# Side-Chain Replacements in a Minibinder for a CHY-Type Domain-Containing Protein

Target, a CHY-type domain-containing protein: MPTIQGFPIDDETRCIHYQQEIDVVAIQFACCGQFYPCYKCHAESVGHEIKTWPKSEFGANAIYCGKCRKTMAISDYLEKGECTHCGTRFNPGCARHYHIYFDV

Starting minibinder: GPDDREIDRIARQVERLMDRLEEGDDELFDRIMRLLRRAARVNFRRSDRFLDRIMRRVYLRVKAPGGSRSAERWLRRLQDYHRRNFQDYK

A model of the two together, with the target as the first chain:
């Protein structure tokens, strides 16, 4: 079970920036290998620029579900926008930010 | 530019008020909120990053030993403001 860095406010990875009921995703960052609830948490925690995951690495289990505490592949996250283990839906607005984390 | 100088002045003022902000001083926090709203009118992108920094400062008070009931209220106000005025998704 990965340690979630940044500024989480609960055990389901809601953070100081995003606290809707469905804001339960956390992302492993390609640049440092650490899990953060969001890009803002990462930016406030580190001194380096974000590096996106290349398409060749979309099989990586870089998506953490705060509901069931399991990780899932980037490719499944981009396709479904929900947890492959427990079925919880993630915030659908996050699709507008996929380019921040992944090479899409 | 002129907008960069203005937001820098607002940011310095907010940081000074934050340094003086004590438990229960909701009036001073209201003043901080008004300045944060002004910053957003001056430069929206820079104000978003500045708001993130202020939220982090208040969050650290919530997490400090002994906690802070005022910081909990202030963090909720900042979070509500962020959600309504900036992109509301990870």
């Amino acid at each position: 079970m990965p340690t979630i860095q940044g500024f989480p406010i609960d055990d389901e990875t809601r953070c100081i920036h995003y606290q809707q009921e469905i804001d339960v995703v956390a992302i492993q960052f390609a640049c440092c290998g650490q899990f953060y609830p969001c890009y803002k948490c990462h930016a406030e925690s580190v001194g380096h620029e974000i590096k996106t995951w290349p398409k060749s690495e979309f099989g990586a289990n870089a998506i953490y579900c705060g509901k069931c505490r399991k990780t899932m592949a980037i490719s499944d996250y981009l396709e479904k926008g929900e947890c492959t283990h427990c079925g919880t839906r993630f915030n659908p607005g996050c699709a507008r930010h996929y380019h921040i984390y992944f090479d899409v | 530019g002129p907008d960069d100088r203005e937001i820098d002045r607002i940011a310095r003022q907010v940081e000074r008020l934050m340094d003086r902000l004590e438990e229960g001083d909701d009036e001073l926090f209201d003043r901080i909120m008004r300045l944060l709203r002004r910053a957003a009118r001056v430069n929206f992108r820079r104000s978003d990053r500045f708001l993130d920094r202020i939220m982090r400062r208040v969050y650290l008070r919530v997490k400090a030993p002994g906690g802070s009931r005022s910081a909990e209220r202030w963090l909720r106000r900042l979070q509500d403001y962020h959600r309504r005025n900036f992109q509301d998704y990870k």

All structures and effects on binding reported here came from computation, not experiment.

## Step 1: Asp48Trp

Asp48, in the binder's third helix, formed a salt bridge with target Lys40. What followed its replacement by tryptophan was a predicted impairment of binding. The indole only grazed Lys40, and binder His82 lost its hydrogen bond to that lysine. A neutral ring was probably a poor substitute for a complementary charge.

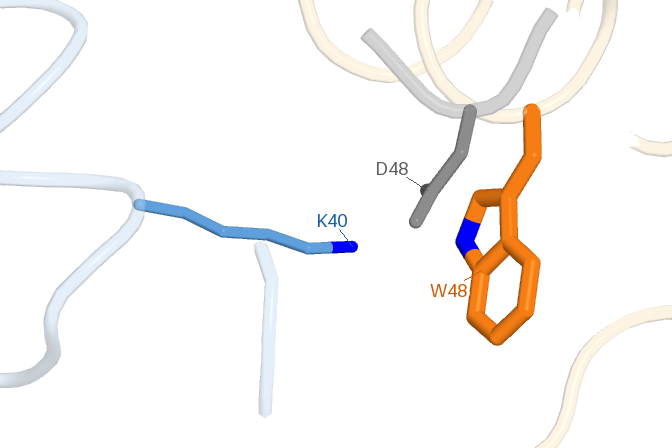
Asp48Trp beside target Lys40, with the old side chain gray, the new one orange and target residues blue. Dashes in these pictures mark polar contacts in a single prediction; the text counts only contacts that most of the models share.

## Step 2: Tyr89Met

Tyr89, in the binder's C-terminal loop, lay against target Gly93, Cys94, Arg96 and His97. With methionine there, the complex was predicted to be much less stable. Backbone hydrogen bonds to target Tyr18 and His97 survived, but packing shrank to Gly93, suggesting that a slender chain could not cover the ring's footprint.

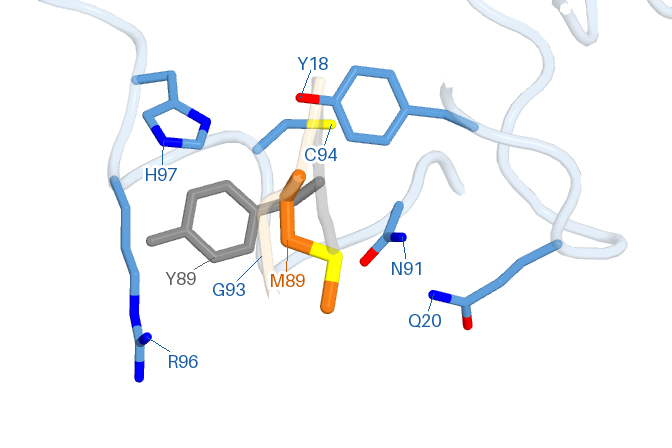
Tyr89Met with target Tyr18, Gly93, Cys94, Arg96 and His97.

## Step 3: Lys90Leu

The binder's terminal Lys90 hydrogen-bonded to the backbone of target Thr13, Asp23, Val25 and Pro37, and packed against Tyr18, Asp23, Pro37 and Cys38. The binder carrying leucine underperformed the baseline, the best design so far, in predicted binding. Leucine still packed in this pocket but made no hydrogen bonds. Greasy contact apparently could not replace an ammonium group donating to backbone carbonyls.

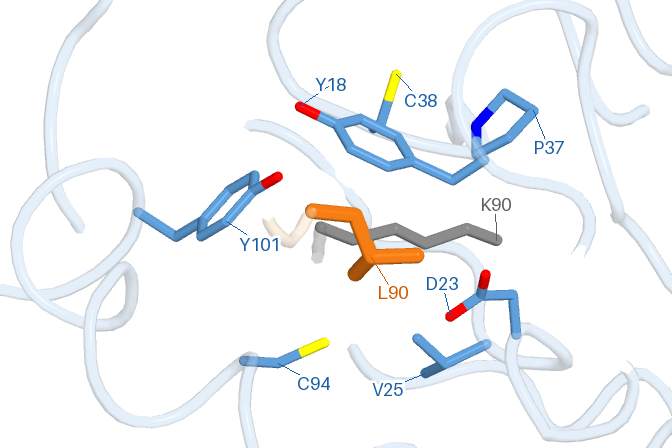
Lys90Leu among target Tyr18, Asp23, Val25, Pro37 and Cys38.

## Step 4: Asp48Glu, Arg53Glu and His82Thr

Binder Asp48 paired with target Lys40, and Arg53 brushed target Glu44. His82, in the fourth helix, packed against target His17 and Tyr18 and hydrogen-bonded to Lys40 and the His17 backbone. The triple variant's predicted binding fell far below the baseline's. No reliable binding arrangement emerged. Losing the imidazole or placing an acid near Glu44 may have hurt, but the replacements could not be judged separately.

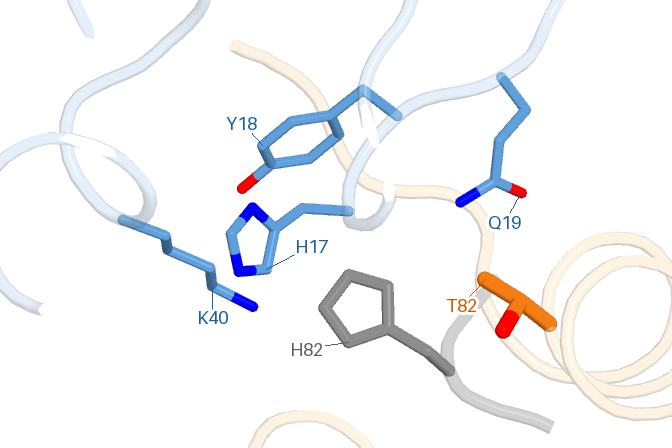
His82Thr with target His17, Tyr18, Gln19 and Lys40.

## Step 5: Tyr59Met

Tyr59, in the binder's third helix, rested on target Phe7, Ile9 and Ile16 and hydrogen-bonded to the Pro8 backbone. Changing it to methionine severely impaired predicted binding. The model could no longer place the binder with confidence, perhaps because this hydrophobic patch needed a broad, rigid ring.

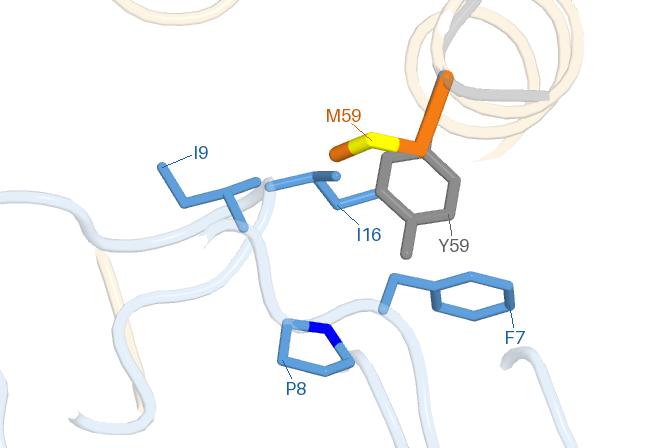
Tyr59Met, laid onto the baseline's pose, with target Phe7, Pro8, Ile9 and Ile16.

## Step 6: Asp48Tyr

Tyrosine next replaced binder Asp48, the salt-bridge partner of target Lys40. The complex was expected to be less stable. Tyr48 packed against Lys40 and hydrogen-bonded to it, but binder Gln79 and His82 lost their hydrogen bonds to the target. A neutral partner seemed to serve the lysine less well than a carboxylate.

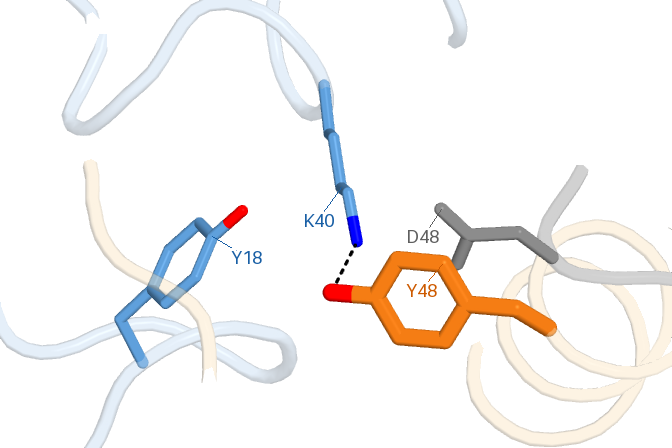
Asp48Tyr with target Tyr18 and Lys40.

## Step 7: Tyr89Leu

Leucine replaced binder Tyr89, whose ring spanned target Gly93, Cys94, Arg96 and His97. This binder fell far short of the baseline in modelled binding. Like methionine, leucine kept the backbone hydrogen bonds but packed only on Gly93, so hydrophobicity alone appeared insufficient.

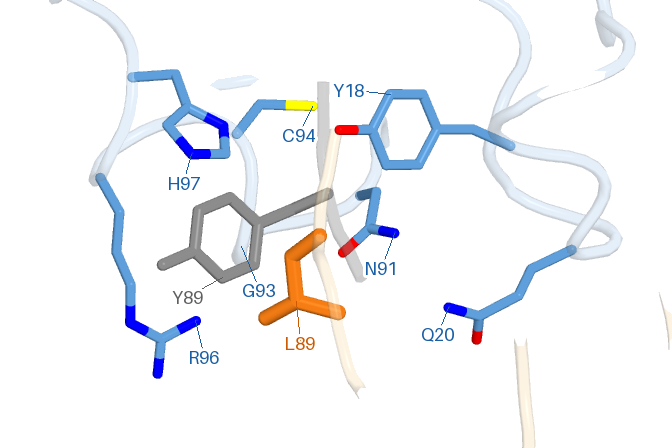
Tyr89Leu with target Gly93, Cys94, Arg96 and His97.

## Step 8: Asp48Ala

Binder Asp48, paired with target Lys40, was shortened to alanine. The variant's predicted binding trailed the baseline's. Ala48 made no lasting contact, and binder Asp52 and His82 also lost contacts with Lys40. Since small and large neutral residues alike lost ground, the missing charge was a likelier cause than crowding.

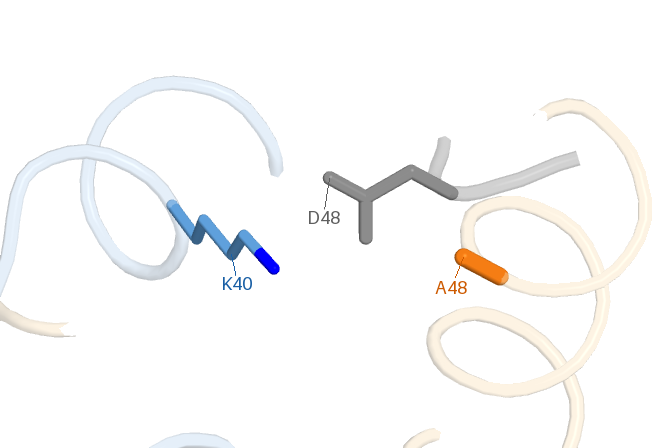
Asp48Ala beside target Lys40.

## Step 9: Arg53Met, Arg56Asp and Tyr59Lys

Along the binder's third helix, Arg53 skimmed target Glu44, Arg56 formed a salt bridge with Glu44 and leaned on Phe7, and Tyr59 covered the hydrophobic patch. Replacing them together greatly impaired predicted binding and left no trustworthy pose. An acid facing Glu44 and a charge on the hydrophobic patch were plausible causes, though neither was isolated.

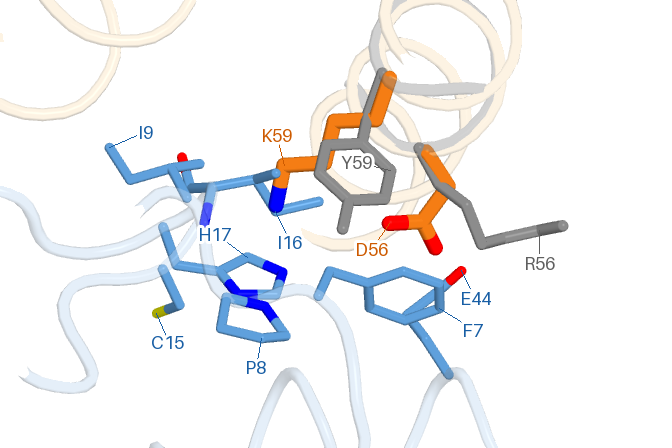
Tyr59Lys and Arg56Asp, laid onto the baseline's pose, with target Phe7, Ile9, Ile16 and Glu44.

## Step 10: Lys90Asn

Binder Lys90, which reached the backbone of target Thr13, Asp23, Val25 and Pro37, became asparagine. The complex was computed to be far less stable. Asn90 retained only packing on target Tyr18 and a main-chain hydrogen bond to Tyr101. Although polar, it was uncharged and probably too short to reach the carbonyls.

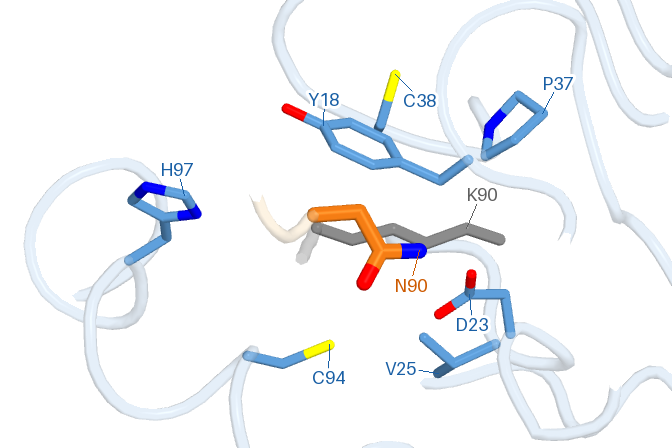
Lys90Asn with target Tyr18, Asp23, Val25, Pro37 and Cys38.

## Step 11: Tyr89Ile

Isoleucine took the place of binder Tyr89 against target Gly93, Cys94, Arg96 and His97. This binder greatly underperformed the baseline in predicted binding. Packing again contracted to Gly93, and the backbone hydrogen bond to target Tyr18 also disappeared. No aliphatic residue tried had reproduced the ring's coverage, a likely reason for their shared outcome.

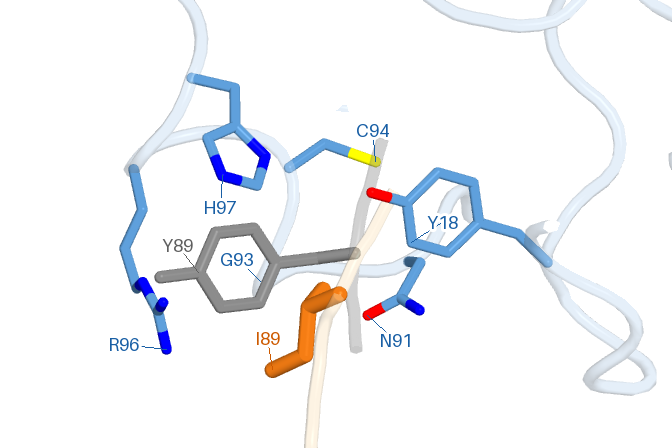
Tyr89Ile with target Tyr18, Gly93, Cys94, Arg96 and His97.

## Step 12: Lys90Tyr

Tyrosine replaced binder Lys90 in the pocket lined by target Tyr18, Asp23, Pro37 and Cys38. The variant's expected binding lay far below the baseline's. Tyr90 left the pocket, packing against and hydrogen-bonding to target Gln20 instead. The site apparently could not accommodate a wide, neutral ring.

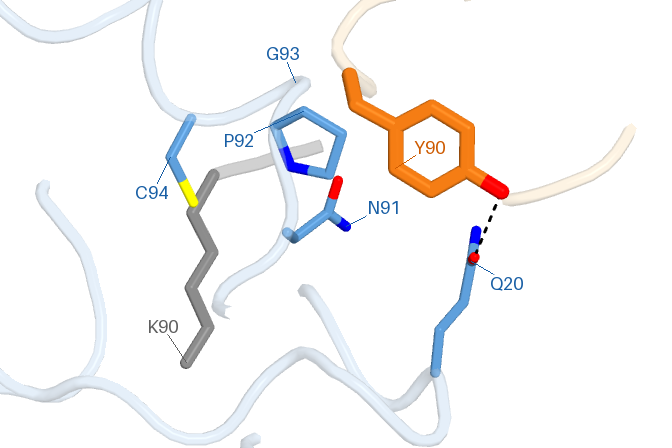
Lys90Tyr, with the old binder laid onto the new pose, near target Gln20, Asn91 and Gly93.

## Step 13: Asp48Ser, Gln79Ser and Lys90Arg

Binder Asp48 paired with target Lys40, and Lys90 filled the carbonyl-lined pocket. Gln79, in the fourth helix, touched target Gln19 and hydrogen-bonded to the Ile16 backbone. The combined change impaired predicted binding. Arg90 preserved the lysine's hydrogen bonds, whereas Ser48 lost steady contact and Ser79 only skimmed target Ile9 and Gln19. The serines were thus the likelier cause, but arginine was never tested alone.

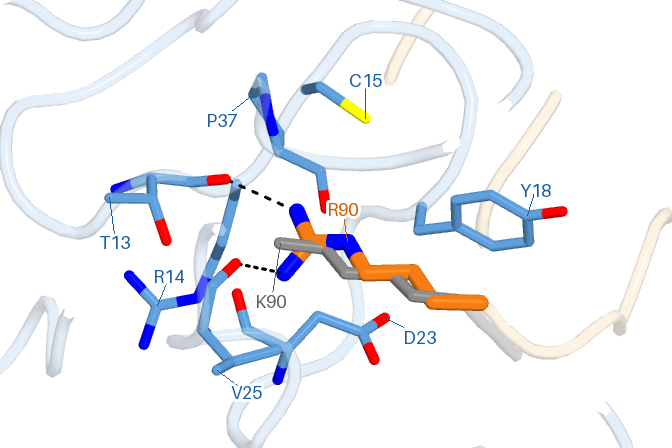
Lys90Arg with target Thr13, Tyr18, Asp23, Val25 and Pro37.

## Step 14: Arg56Glu

Binder Arg56, which packed on target Phe7 and paired with Glu44, was reversed in charge. With glutamate, the complex was predicted to be much less stable. No dependable pose was found. Repulsion from Glu44 was a reasonable explanation, and it would also fit the aspartate in step 9.

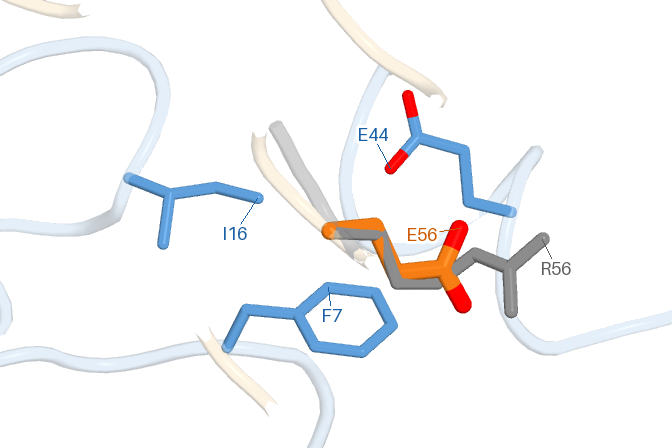
Arg56Glu with target Phe7, Ile16 and Glu44.

## Step 15: Arg53Gln

Binder Arg53 made only glancing contact with target Glu44. The binder carrying glutamine outperformed the baseline in predicted binding. Gln53 was just as peripheral, while binder Arg56 gained packing on Glu44 and Tyr59 lost it on target Ile9. These shifts did not clearly explain the gain. Arg53Gln entered the baseline.

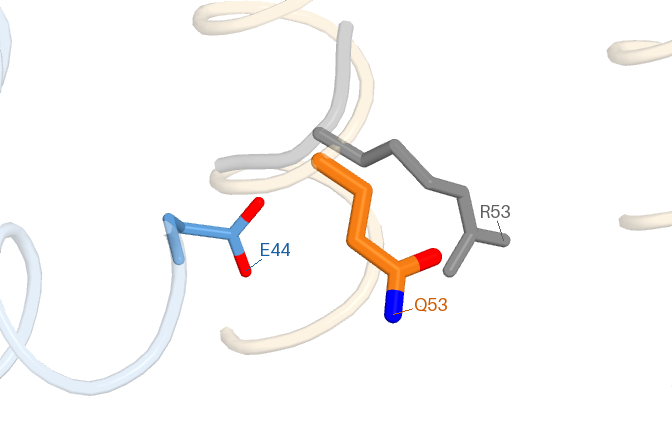
Arg53Gln beside target Glu44.

## Step 16: Asp52Ser, Gln79Met and Asp88Gly

In the binder's third helix, Asp52 touched target His17, Lys40 and Glu44, forming a salt bridge with Lys40. Gln79 contacted target Gln19 and the Ile16 backbone, while loop residue Asp88 hydrogen-bonded to target Gln20 and Asn91 but lay near the like-charged Asp23. The triple variant's predicted binding surpassed the baseline's.

Ser52 gave up the salt bridge but hydrogen-bonded to His17, Met79 packed on Ile9, Ile16 and Gln19, and Gly88 kept the backbone bonds to Gln20 and Asn91. Binder Met55 also gained packing on Ile16 and His17. Better hydrophobic coverage and less repulsion may both have helped, but no single replacement could be credited. All three were carried forward.

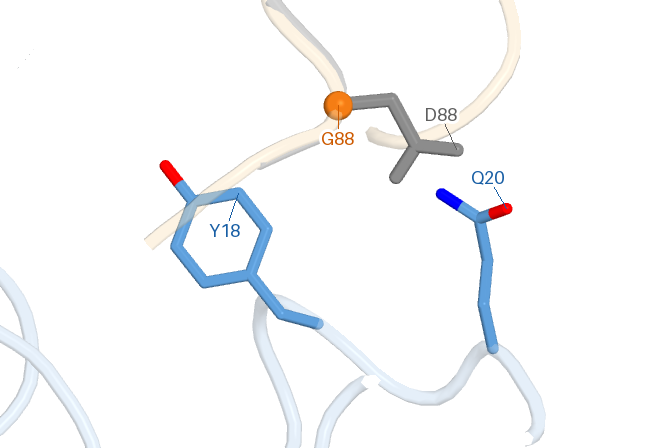
Asp88Gly with target Tyr18 and Gln20.

## Step 17: Gln53His

Binder Gln53 by now packed against target Glu44. Changing it to histidine enhanced predicted binding. His53 hydrogen-bonded to Glu44, while binder Arg56 lost its salt bridge to that residue. The imidazole may have offered a better-placed donor, and the salt bridge appeared dispensable. His53 joined the baseline.

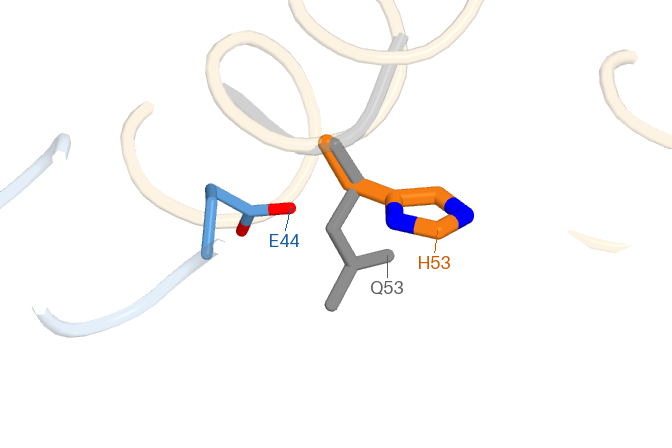
Gln53His beside target Glu44.

## Step 18: His82Met

Binder His82 packed against target His17 and Tyr18 and hydrogen-bonded to Lys40 and the His17 backbone. With methionine there, the complex was expected to be far less stable. Met82 merely grazed target Gln19, and binder Ser52 and His53 lost their hydrogen bonds too. The imidazole, able both to donate and to accept, probably helped hold both helices in position.

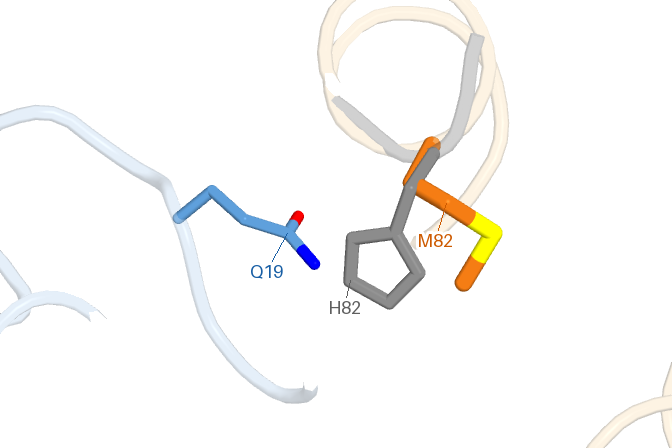
His82Met, with the old binder laid onto the new pose, near target Gln19.

## Step 19: Tyr59Phe

Binder Tyr59 packed on target Phe7 and Ile16 and hydrogen-bonded to the Pro8 backbone. The binder carrying phenylalanine roughly matched the baseline in predicted binding. The packing persisted without the hydrogen bond. Together with the methionine result, this suggested that the ring mattered more than its hydroxyl. The baseline kept tyrosine.

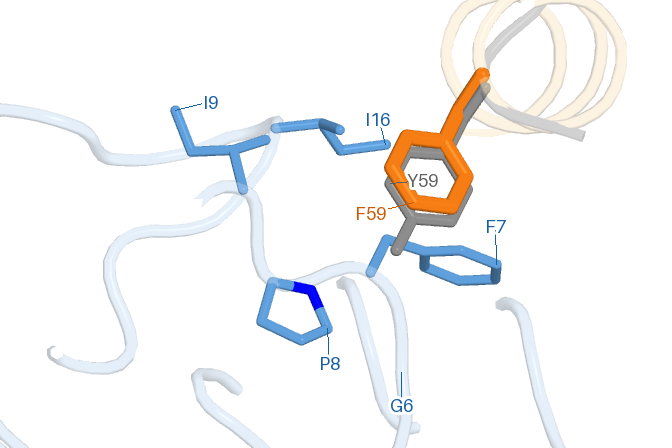
Tyr59Phe with target Phe7, Pro8, Ile9 and Ile16.

## The resulting design

The best design came from step 17 and differed from the start by Asp52Ser, Arg53His, Gln79Met and Asp88Gly. It was predicted to bind far better than the starting binder, with a confidently modelled interface.

Final minibinder: GPDDREIDRIARQVERLMDRLEEGDDELFDRIMRLLRRAARVNFRRSDRFLSHIMRRVYLRVKAPGGSRSAERWLRRLMDYHRRNFQGYK

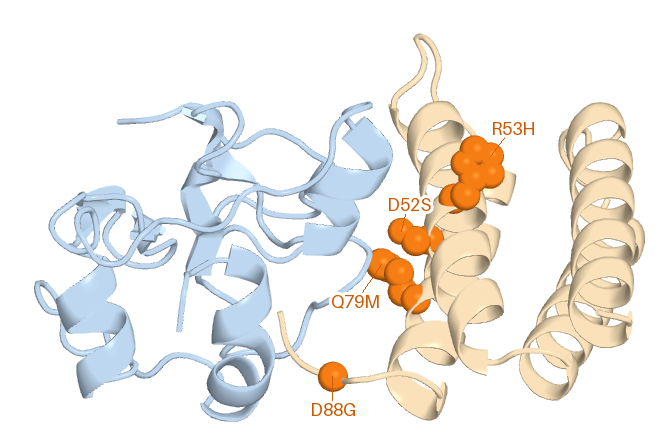
The final complex, with the target pale blue, the binder pale orange and side chains that differ from the start as orange spheres.

## What the target wants from a binder

The predictions favored keeping a set of anchors. Binder position 90 called for a long, positively charged donor to reach the backbone of target Thr13, Asp23, Val25 and Pro37. Lysine served, and arginine made similar contacts but remained unproven. Position 89 favored tyrosine across target Gly93, Cys94, Arg96 and His97, and position 59 an aromatic ring on Phe7 and Ile16. Histidine suited position 82, against target His17, Tyr18 and Lys40, and aspartate suited position 48, opposite Lys40.

Around these anchors, the predictions favored histidine at binder position 53 facing target Glu44 and, as a group, serine at 52, methionine at 79 and glycine at 88. They argued against aliphatic substitutes at 59, 82 and 89, neutral residues at 48 and 90, and an acid in place of Arg56 beside the target's Glu44.